The target is a dehydratase from an Actinomycetota bacterium.

Target sequence: MTLISYCDLHVGLELPAQEFVFTRVDLIKYAGASGDFNVIHWNERVATEVGLPSVIAHGMLTMGTVIRVVTDWLGDPGKITSYSARFTRPIPVPDSDEGATIKVTAKITELLENNQAVISILAIHNDVTVLAKTVVTVTLAS

Starting minibinder sequence: RTFAEAVAAYRALHYRLSDGAYSDDDDDDGSVVTLSREQFINFIYFLALYDPEPYPTLFRRIR

This is the structural model for those sequences.
Amino acid sequence: MTLISYCDLHVGLELPAQEFVFTRVDLIKYAGASGDFNVIHWNERVATEVGLPSVIAHGMLTMGTVIRVVTDWLGDPGKITSYSARFTRPIPVPDSDEGATIKVTAKITELLENNQAVISILAIHNDVTVLAKTVVTVTLAS
Amino acid sequence: RTFAEAVAAYRALHYRLSDGAYSDDDDDDGSVVTLSREQFINFIYFLALYDPEPYPTLFRRIR
Repeated sequence: MTLISYCDLHVGLELPAQEFVFTRVDLIKYAGASGDFNVIHWNERVATEVGLPSVIAHGMLTMGTVIRVVTDWLGDPGKITSYSARFTRPIPVPDSDEGATIKVTAKITELLENNQAVISILAIHNDVTVLAKTVVTVTLAS
Repeated sequence: RTFAEAVAAYRALHYRLSDGAYSDDDDDDGSVVTLSREQFINFIYFLALYDPEPYPTLFRRIR
């Protein structure tokens, strides 16, 4: 990966798109790591009882996964100074090896003073946007 | 900071965030999760603990 220079950026520049997959075991690993054992992330009976289509991915796991579209591009995640998102739709994760696929794109939406750039991320599962107001601020080298 | 410190800090933050609701209302700013620089660093350290492949240079800082 080539180092990203602020002076080579323009508003509308698209970052390389990526796809990510969640499986049921990914959710179990995240639950163990985070301590978030909410039953909707591992128990299909309870998830469907509360009106969800199935077991769903943790919202923060989704945020932690889609940010890779930016961190892979940057090479150094330490350049990120702010990261925000709103969770709009749950991501049902089937009991299958295929799992649930999230398609992620990102683009530069603002260039600010002091070598800062604002990146907007679009995350889509089954043609539905699952995050809104997904914004990353980075500080770059010249 | 150590992996243990970053993990503990992120888990404490995550606990406060886990009550968030899903919303497709553009005017609902209360449901926006925002990570500061420090919170994001803790988050990345936490994620690298269980999936280090995306963040190989981060481990040199932790050791």

All structures and binding outcomes here are predictions, with no affinity measurements behind them.

Round 1. How does the starting binder respond to Ala9Arg, Gly20Asp and Val32Thr?

Result: The predicted effect is strongly negative, and the starting design is kept. Positions 9 and 20 have no steady target contact before or after. In the binder's strand, Val32 rested against target Arg86, whereas the more polar Thr32 only grazes it and the strand gains hydrogen bonds nearby. These modest changes do not explain so large a loss.

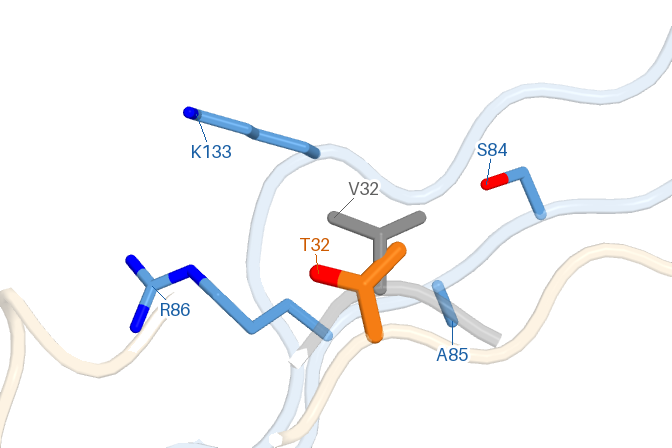
Val32Thr near target Ser84, Ala85, Arg86 and Lys133, with the old side chain gray, the new one orange and target residues blue. Dashes in these pictures mark polar contacts in a single prediction; some don't hold up in repeat predictions, and the text doesn't count them.

Round 2. What follows from Ala21Thr, Asp25Glu and Arg37Trp?

Result: The variant underperforms the starting design in silico. In the binder's loop, Thr21 remains marginal and Glu25 adds a backbone hydrogen bond to target Arg86. Trp37, in the second helix, retains the arginine's contacts with target Gly78 and Thr81. Losing the positive charge may matter, but the contacts show no clear cause.

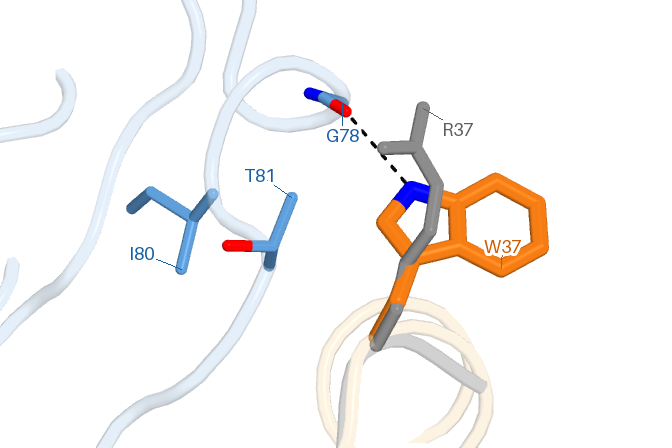
Arg37Trp beside target Gly78, Ile80 and Thr81.

Round 3. What do the loop substitutions Leu17Ile, Asp26Arg and Asp28Ala do?

Result: This is expected to be a weaker binder. Ile17 still lies against target Met60, and position 28 stays peripheral. Asp26 had a salt bridge to target Arg86 and a backbone hydrogen bond to target Lys133, and Arg26 holds neither. A positive side chain plausibly suits these positive neighbours poorly.

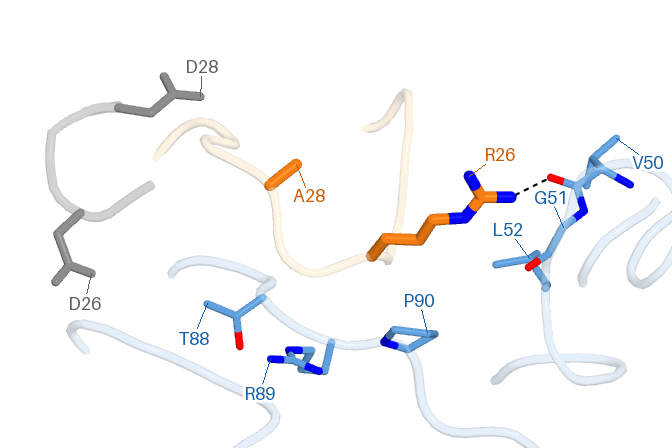
Asp26Arg and Asp28Ala, with the old binder overlaid on the new pose, near target Val50, Gly51, Leu52, Thr88, Arg89 and Pro90.

Round 4. How does the design fare with Asp26Ser, Arg37Met and Phe43Tyr?

Result: The combination is predicted to be severely damaging, and the binder can no longer be placed reliably. It removes the charges at positions 26 and 37 and adds a hydroxyl to Phe43, which sat against target Met60, Met63 and Gly64. Burying a polar group in that nonpolar patch could be costly, though the blame cannot be assigned.

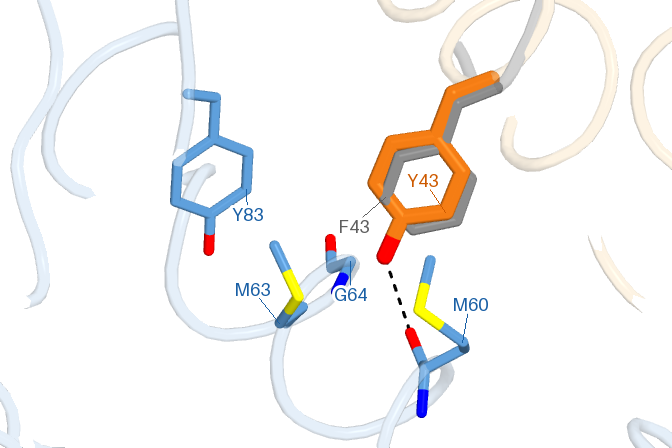
Phe43Tyr with target Met60, Met63, Gly64 and Tyr83.

Round 5. What is the effect of Ser36Thr, Arg37Lys and Tyr50Asp?

Result: The predicted effect is negative, so the starting design remains the best design so far. Thr36 stays marginal, and Lys37 preserves the contacts with target Gly78 and Thr81. Tyr50, in the second helix, covered target Ala33, which the short, charged aspartate scarcely reaches. That lost cover is one possible cause.

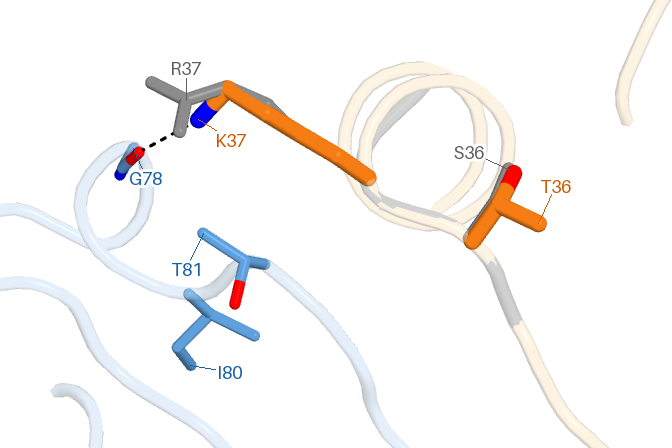
Arg37Lys and Ser36Thr near target Gly78, Ile80 and Thr81.

Round 6. What happens with Gly20Asp, Asp26Glu and Pro54Asn?

Result: This variant outperforms the starting design in silico, and all three substitutions are carried forward. Where glycine made no steady contact, Asp20 hydrogen-bonds to target Asn38, and neighbouring Asp19 now bonds to the backbone of target Gly59 and Met60. In the third helix, Asn54 keeps proline's contact with target Arg68 and adds a hydrogen bond. Glu26 loses the salt bridge to target Arg86 but keeps the backbone bond to Lys133. The new polar contacts may outweigh that loss, although no substitution is tested alone.

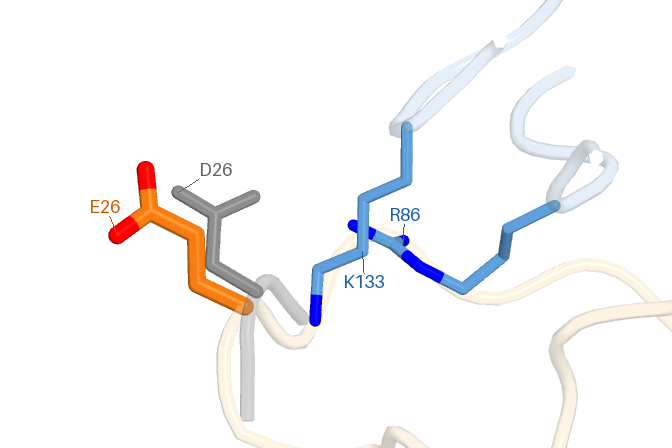
Asp26Glu beside target Arg86 and Lys133.

Round 7. How do Tyr22Ala and Val32Ser compare with the best design so far?

Result: The pair is predicted to be damaging. The binder's Tyr22 ring lay against target Ile56 and the loop from Phe87 to Pro90, a surface that alanine cannot fill. Ser32 loosens the contact with target Arg86, and the salt bridges from Asp24 to target Arg89 and Asp29 to target Lys133 disappear. The missing ring is the likeliest cause.

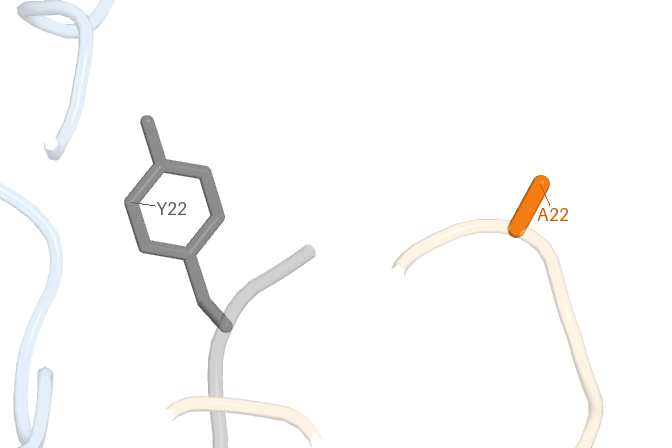
Tyr22Ala, with the old binder overlaid on the new pose and no target residue close enough to draw.

Round 8. What comes of pairing Asp25Glu with Val32Thr?

Result: They are predicted to be tolerated, with no clear gain, and are not kept. Glu25 gains a backbone hydrogen bond to target Arg86 while Thr32 eases away from it. Binder Ser31 and Val33 add backbone hydrogen bonds to target Phe87 and Ser84, but Asp29 loses its salt bridge. The gains and losses appear to cancel.

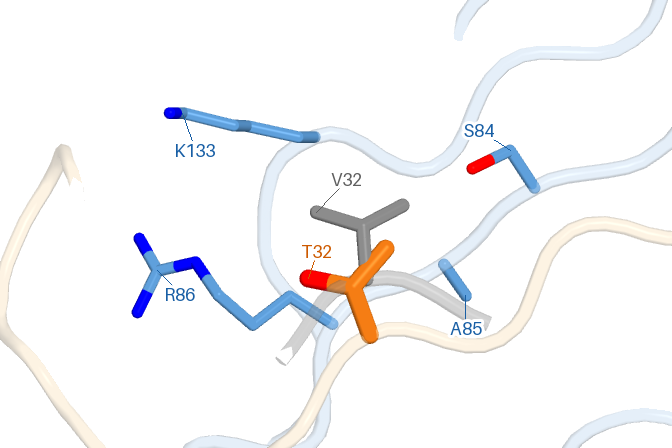
Val32Thr beside target Ser84, Ala85, Arg86 and Lys133.

Round 9. What do Tyr10Phe, Glu26Asp and Val32Glu bring?

Result: The predicted effect is neutral, and the round 6 design stays. In the first helix, Phe10 loses the hydrogen bond to target Tyr30 but still meets target Met60, suggesting that the ring matters more than the hydroxyl. Asp26 only skims target Arg86 and Lys133, so the longer glutamate seems dispensable. Glu32 rests against Arg86 as valine did.

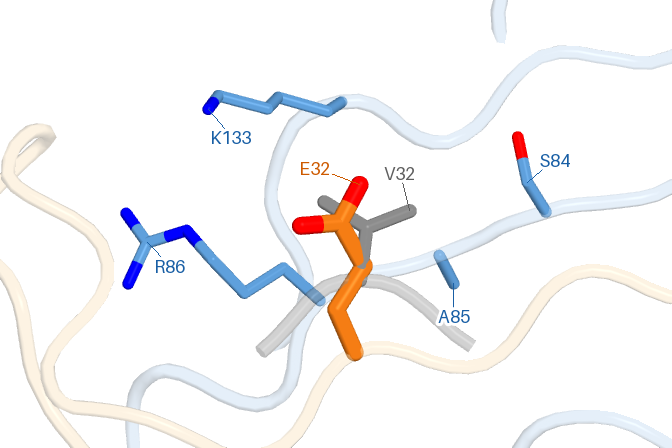
Val32Glu beside target Ser84, Ala85, Arg86 and Lys133.

Round 10. How does the binder take Ala21Val with Val32Thr?

Result: It performs about the same in silico, and neither substitution is retained. Like alanine, Val21 only brushes target Phe87, so its extra bulk seems to find little use. With Thr32, the strand rearranges its contacts just as in round 8.

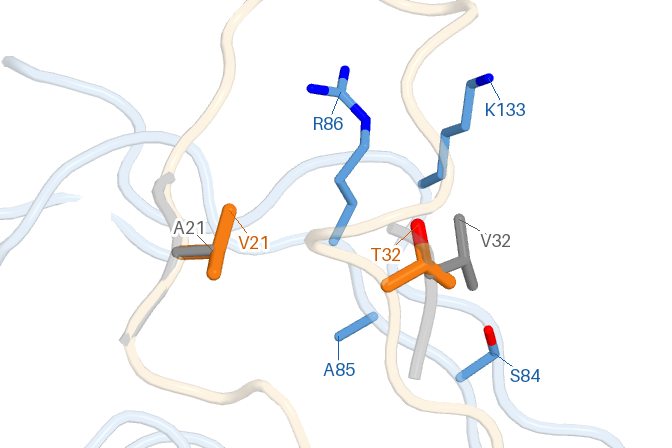
Val32Thr and Ala21Val, shown with target Ser84, Ala85, Arg86 and Lys133.

Round 11. What follows from Asp28Gly, Leu35Ser and Phe46Ile?

Result: A much weaker binder is expected. Gly28 gains backbone hydrogen bonds to target Arg86 and Lys133. Ser35 keeps the strand's backbone pairing with target Tyr83 but loses leucine's side-chain contact. In the second helix, Ile46 still meets target Ala33 and Ser34 but misses Tyr30, and binder His14 also lets go of Tyr30. Shrinking these hydrophobic side chains probably loosens the centre of the interface.

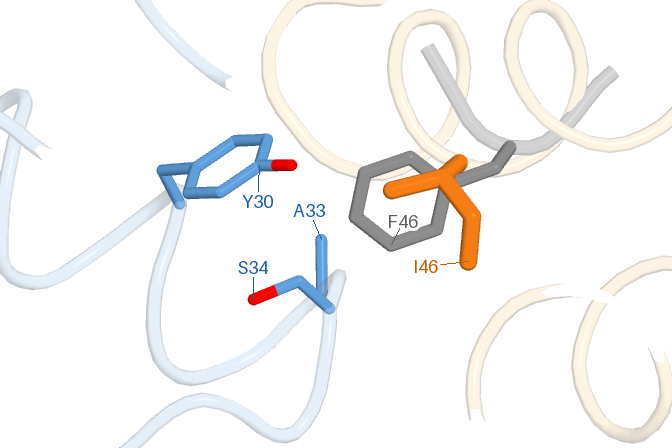
Phe46Ile beside target Tyr30, Ala33 and Ser34.

Round 12. What is the effect of Val32Thr with Pro56Lys?

Result: The pair is predicted to be advantageous and joins the best design so far. Thr32 brings the strand contacts seen in rounds 8 and 10, both of which were neutral. That points toward Lys56, yet neither it nor the proline has a steady target contact. Replacing proline may settle the third helix, but this is an inference the contacts cannot confirm.

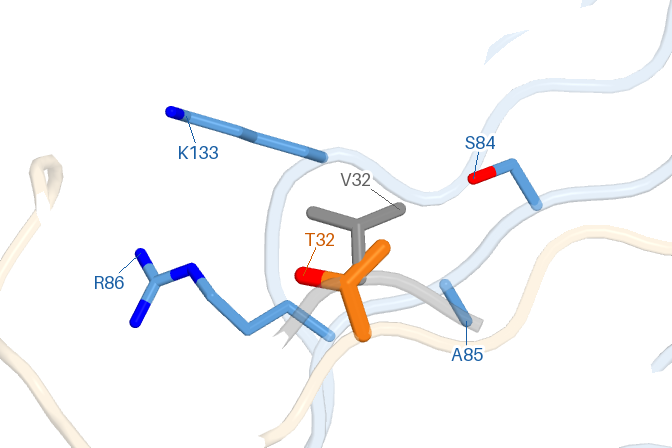
Val32Thr with target Ser84, Ala85, Arg86 and Lys133.

Round 13. How does the design respond to Arg11Lys, Leu35Phe and Arg63Val?

Result: It underperforms the round 12 design in silico. Lys11 loses arginine's hydrogen bond to the backbone of target Ala33 and its close contact with Ser34. Phe35 reaches beyond target Tyr83 to Met60 and Met63, while Val63 gives up a faint contact with target Asp76. The lost bond or crowding by the larger ring could be responsible.

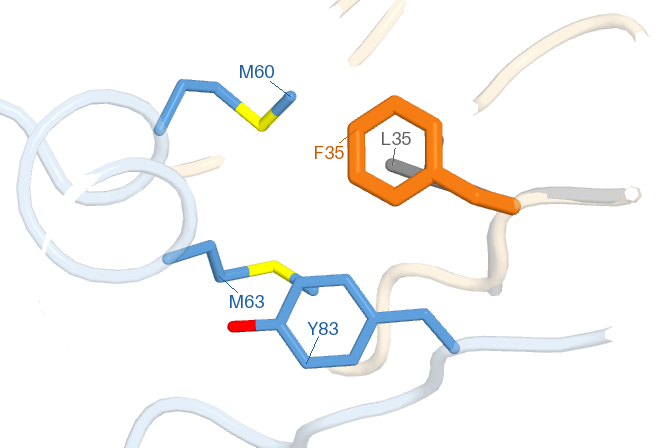
Leu35Phe among target Met60, Met63 and Tyr83.

Round 14. What happens with Asp25Glu and Thr34Val?

Result: Binding is expected to be essentially unchanged, and neither is kept. Position 25 goes from a marginal contact to no steady one. In the strand, Val34 matches threonine's shape and stays against target Ser84, but lacks the hydroxyl that bonded to it. That bond appears to contribute little.

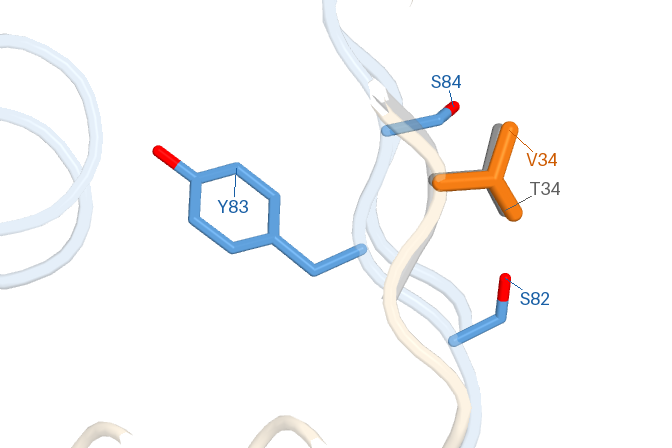
Thr34Val beside target Ser82, Tyr83 and Ser84.

Round 15. What do Tyr10Lys, Phe40Trp and Leu58Lys do?

Result: They are predicted to be highly damaging. Lys10 loses target Tyr30 and Met60, whereas phenylalanine in round 9 kept Met60. In the second helix, Trp40 retains Phe40's contacts and adds target Thr71 and a hydrogen bond to the Pro77 backbone. In the third, Lys58 trades contact with Thr71 for a salt bridge to target Asp72. The new polar contacts seem unable to offset the lost hydrophobic ones, and tryptophan may also be too bulky.

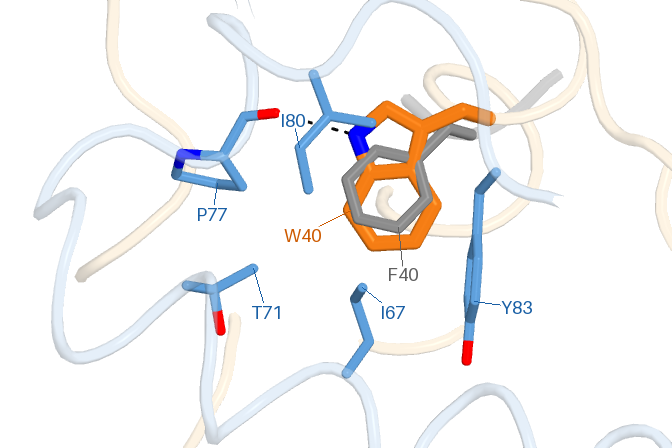
Phe40Trp among target Ile67, Thr71, Pro77, Ile80 and Tyr83.

Round 16. What comes of His14Asn with Asp25Glu?

Result: The predicted effect is sharply negative. His14, in the first helix, hydrogen-bonded to target Tyr30 and Asp36, with its ring against both and Met60. Asn14 keeps only the bond to Asp36. Glu25 adds a backbone bond to target Arg86 and was tolerated in rounds 8 and 14, so losing the histidine is the probable cause.

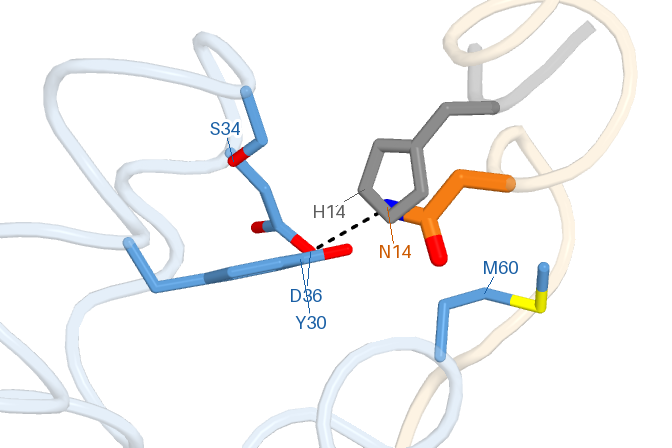
His14Asn with target Tyr30, Ser34, Asp36 and Met60.

The best design overall comes from round 12 and carries Gly20Asp, Asp26Glu, Val32Thr, Pro54Asn and Pro56Lys. It has a confidently modelled interface and is predicted to be a far stronger binder than the starting design.

Final sequence: RTFAEAVAAYRALHYRLSDDAYSDDEDDDGSTVTLSREQFINFIYFLALYDPENYKTLFRRIR

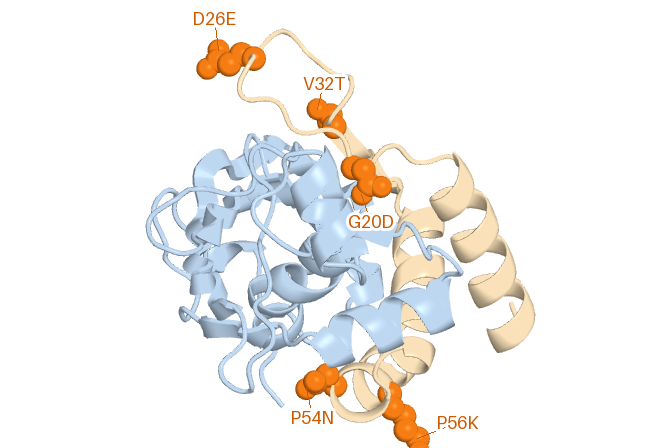
The final complex, with the target pale blue, the binder pale orange and side chains that differ from the start as orange spheres.

For this target, the predictions favor rings around its Tyr30 and Met60: the binder's His14, Phe46, Phe43 and either tyrosine or phenylalanine at position 10. They also favor Tyr22 against the target's Phe87 to Pro90 loop, Phe40 and Leu58 near target Pro77, and a strand paired with target Tyr83 and Ala85, with leucine at position 35. At the rim, they favor Arg11 and Arg37, an acidic residue at position 26, and hydrogen-bonding side chains at 20 and 54 for target Asn38 and Arg68. Positions 25, 32 and 34 accept conservative changes.

The changes to avoid are shrinking the interface rings, putting charged or polar groups in place of hydrophobic contacts at positions 10, 35, 43, 50 or 58, and making position 26 positive. Because the substitutions came in groups, each of these preferences is an inference.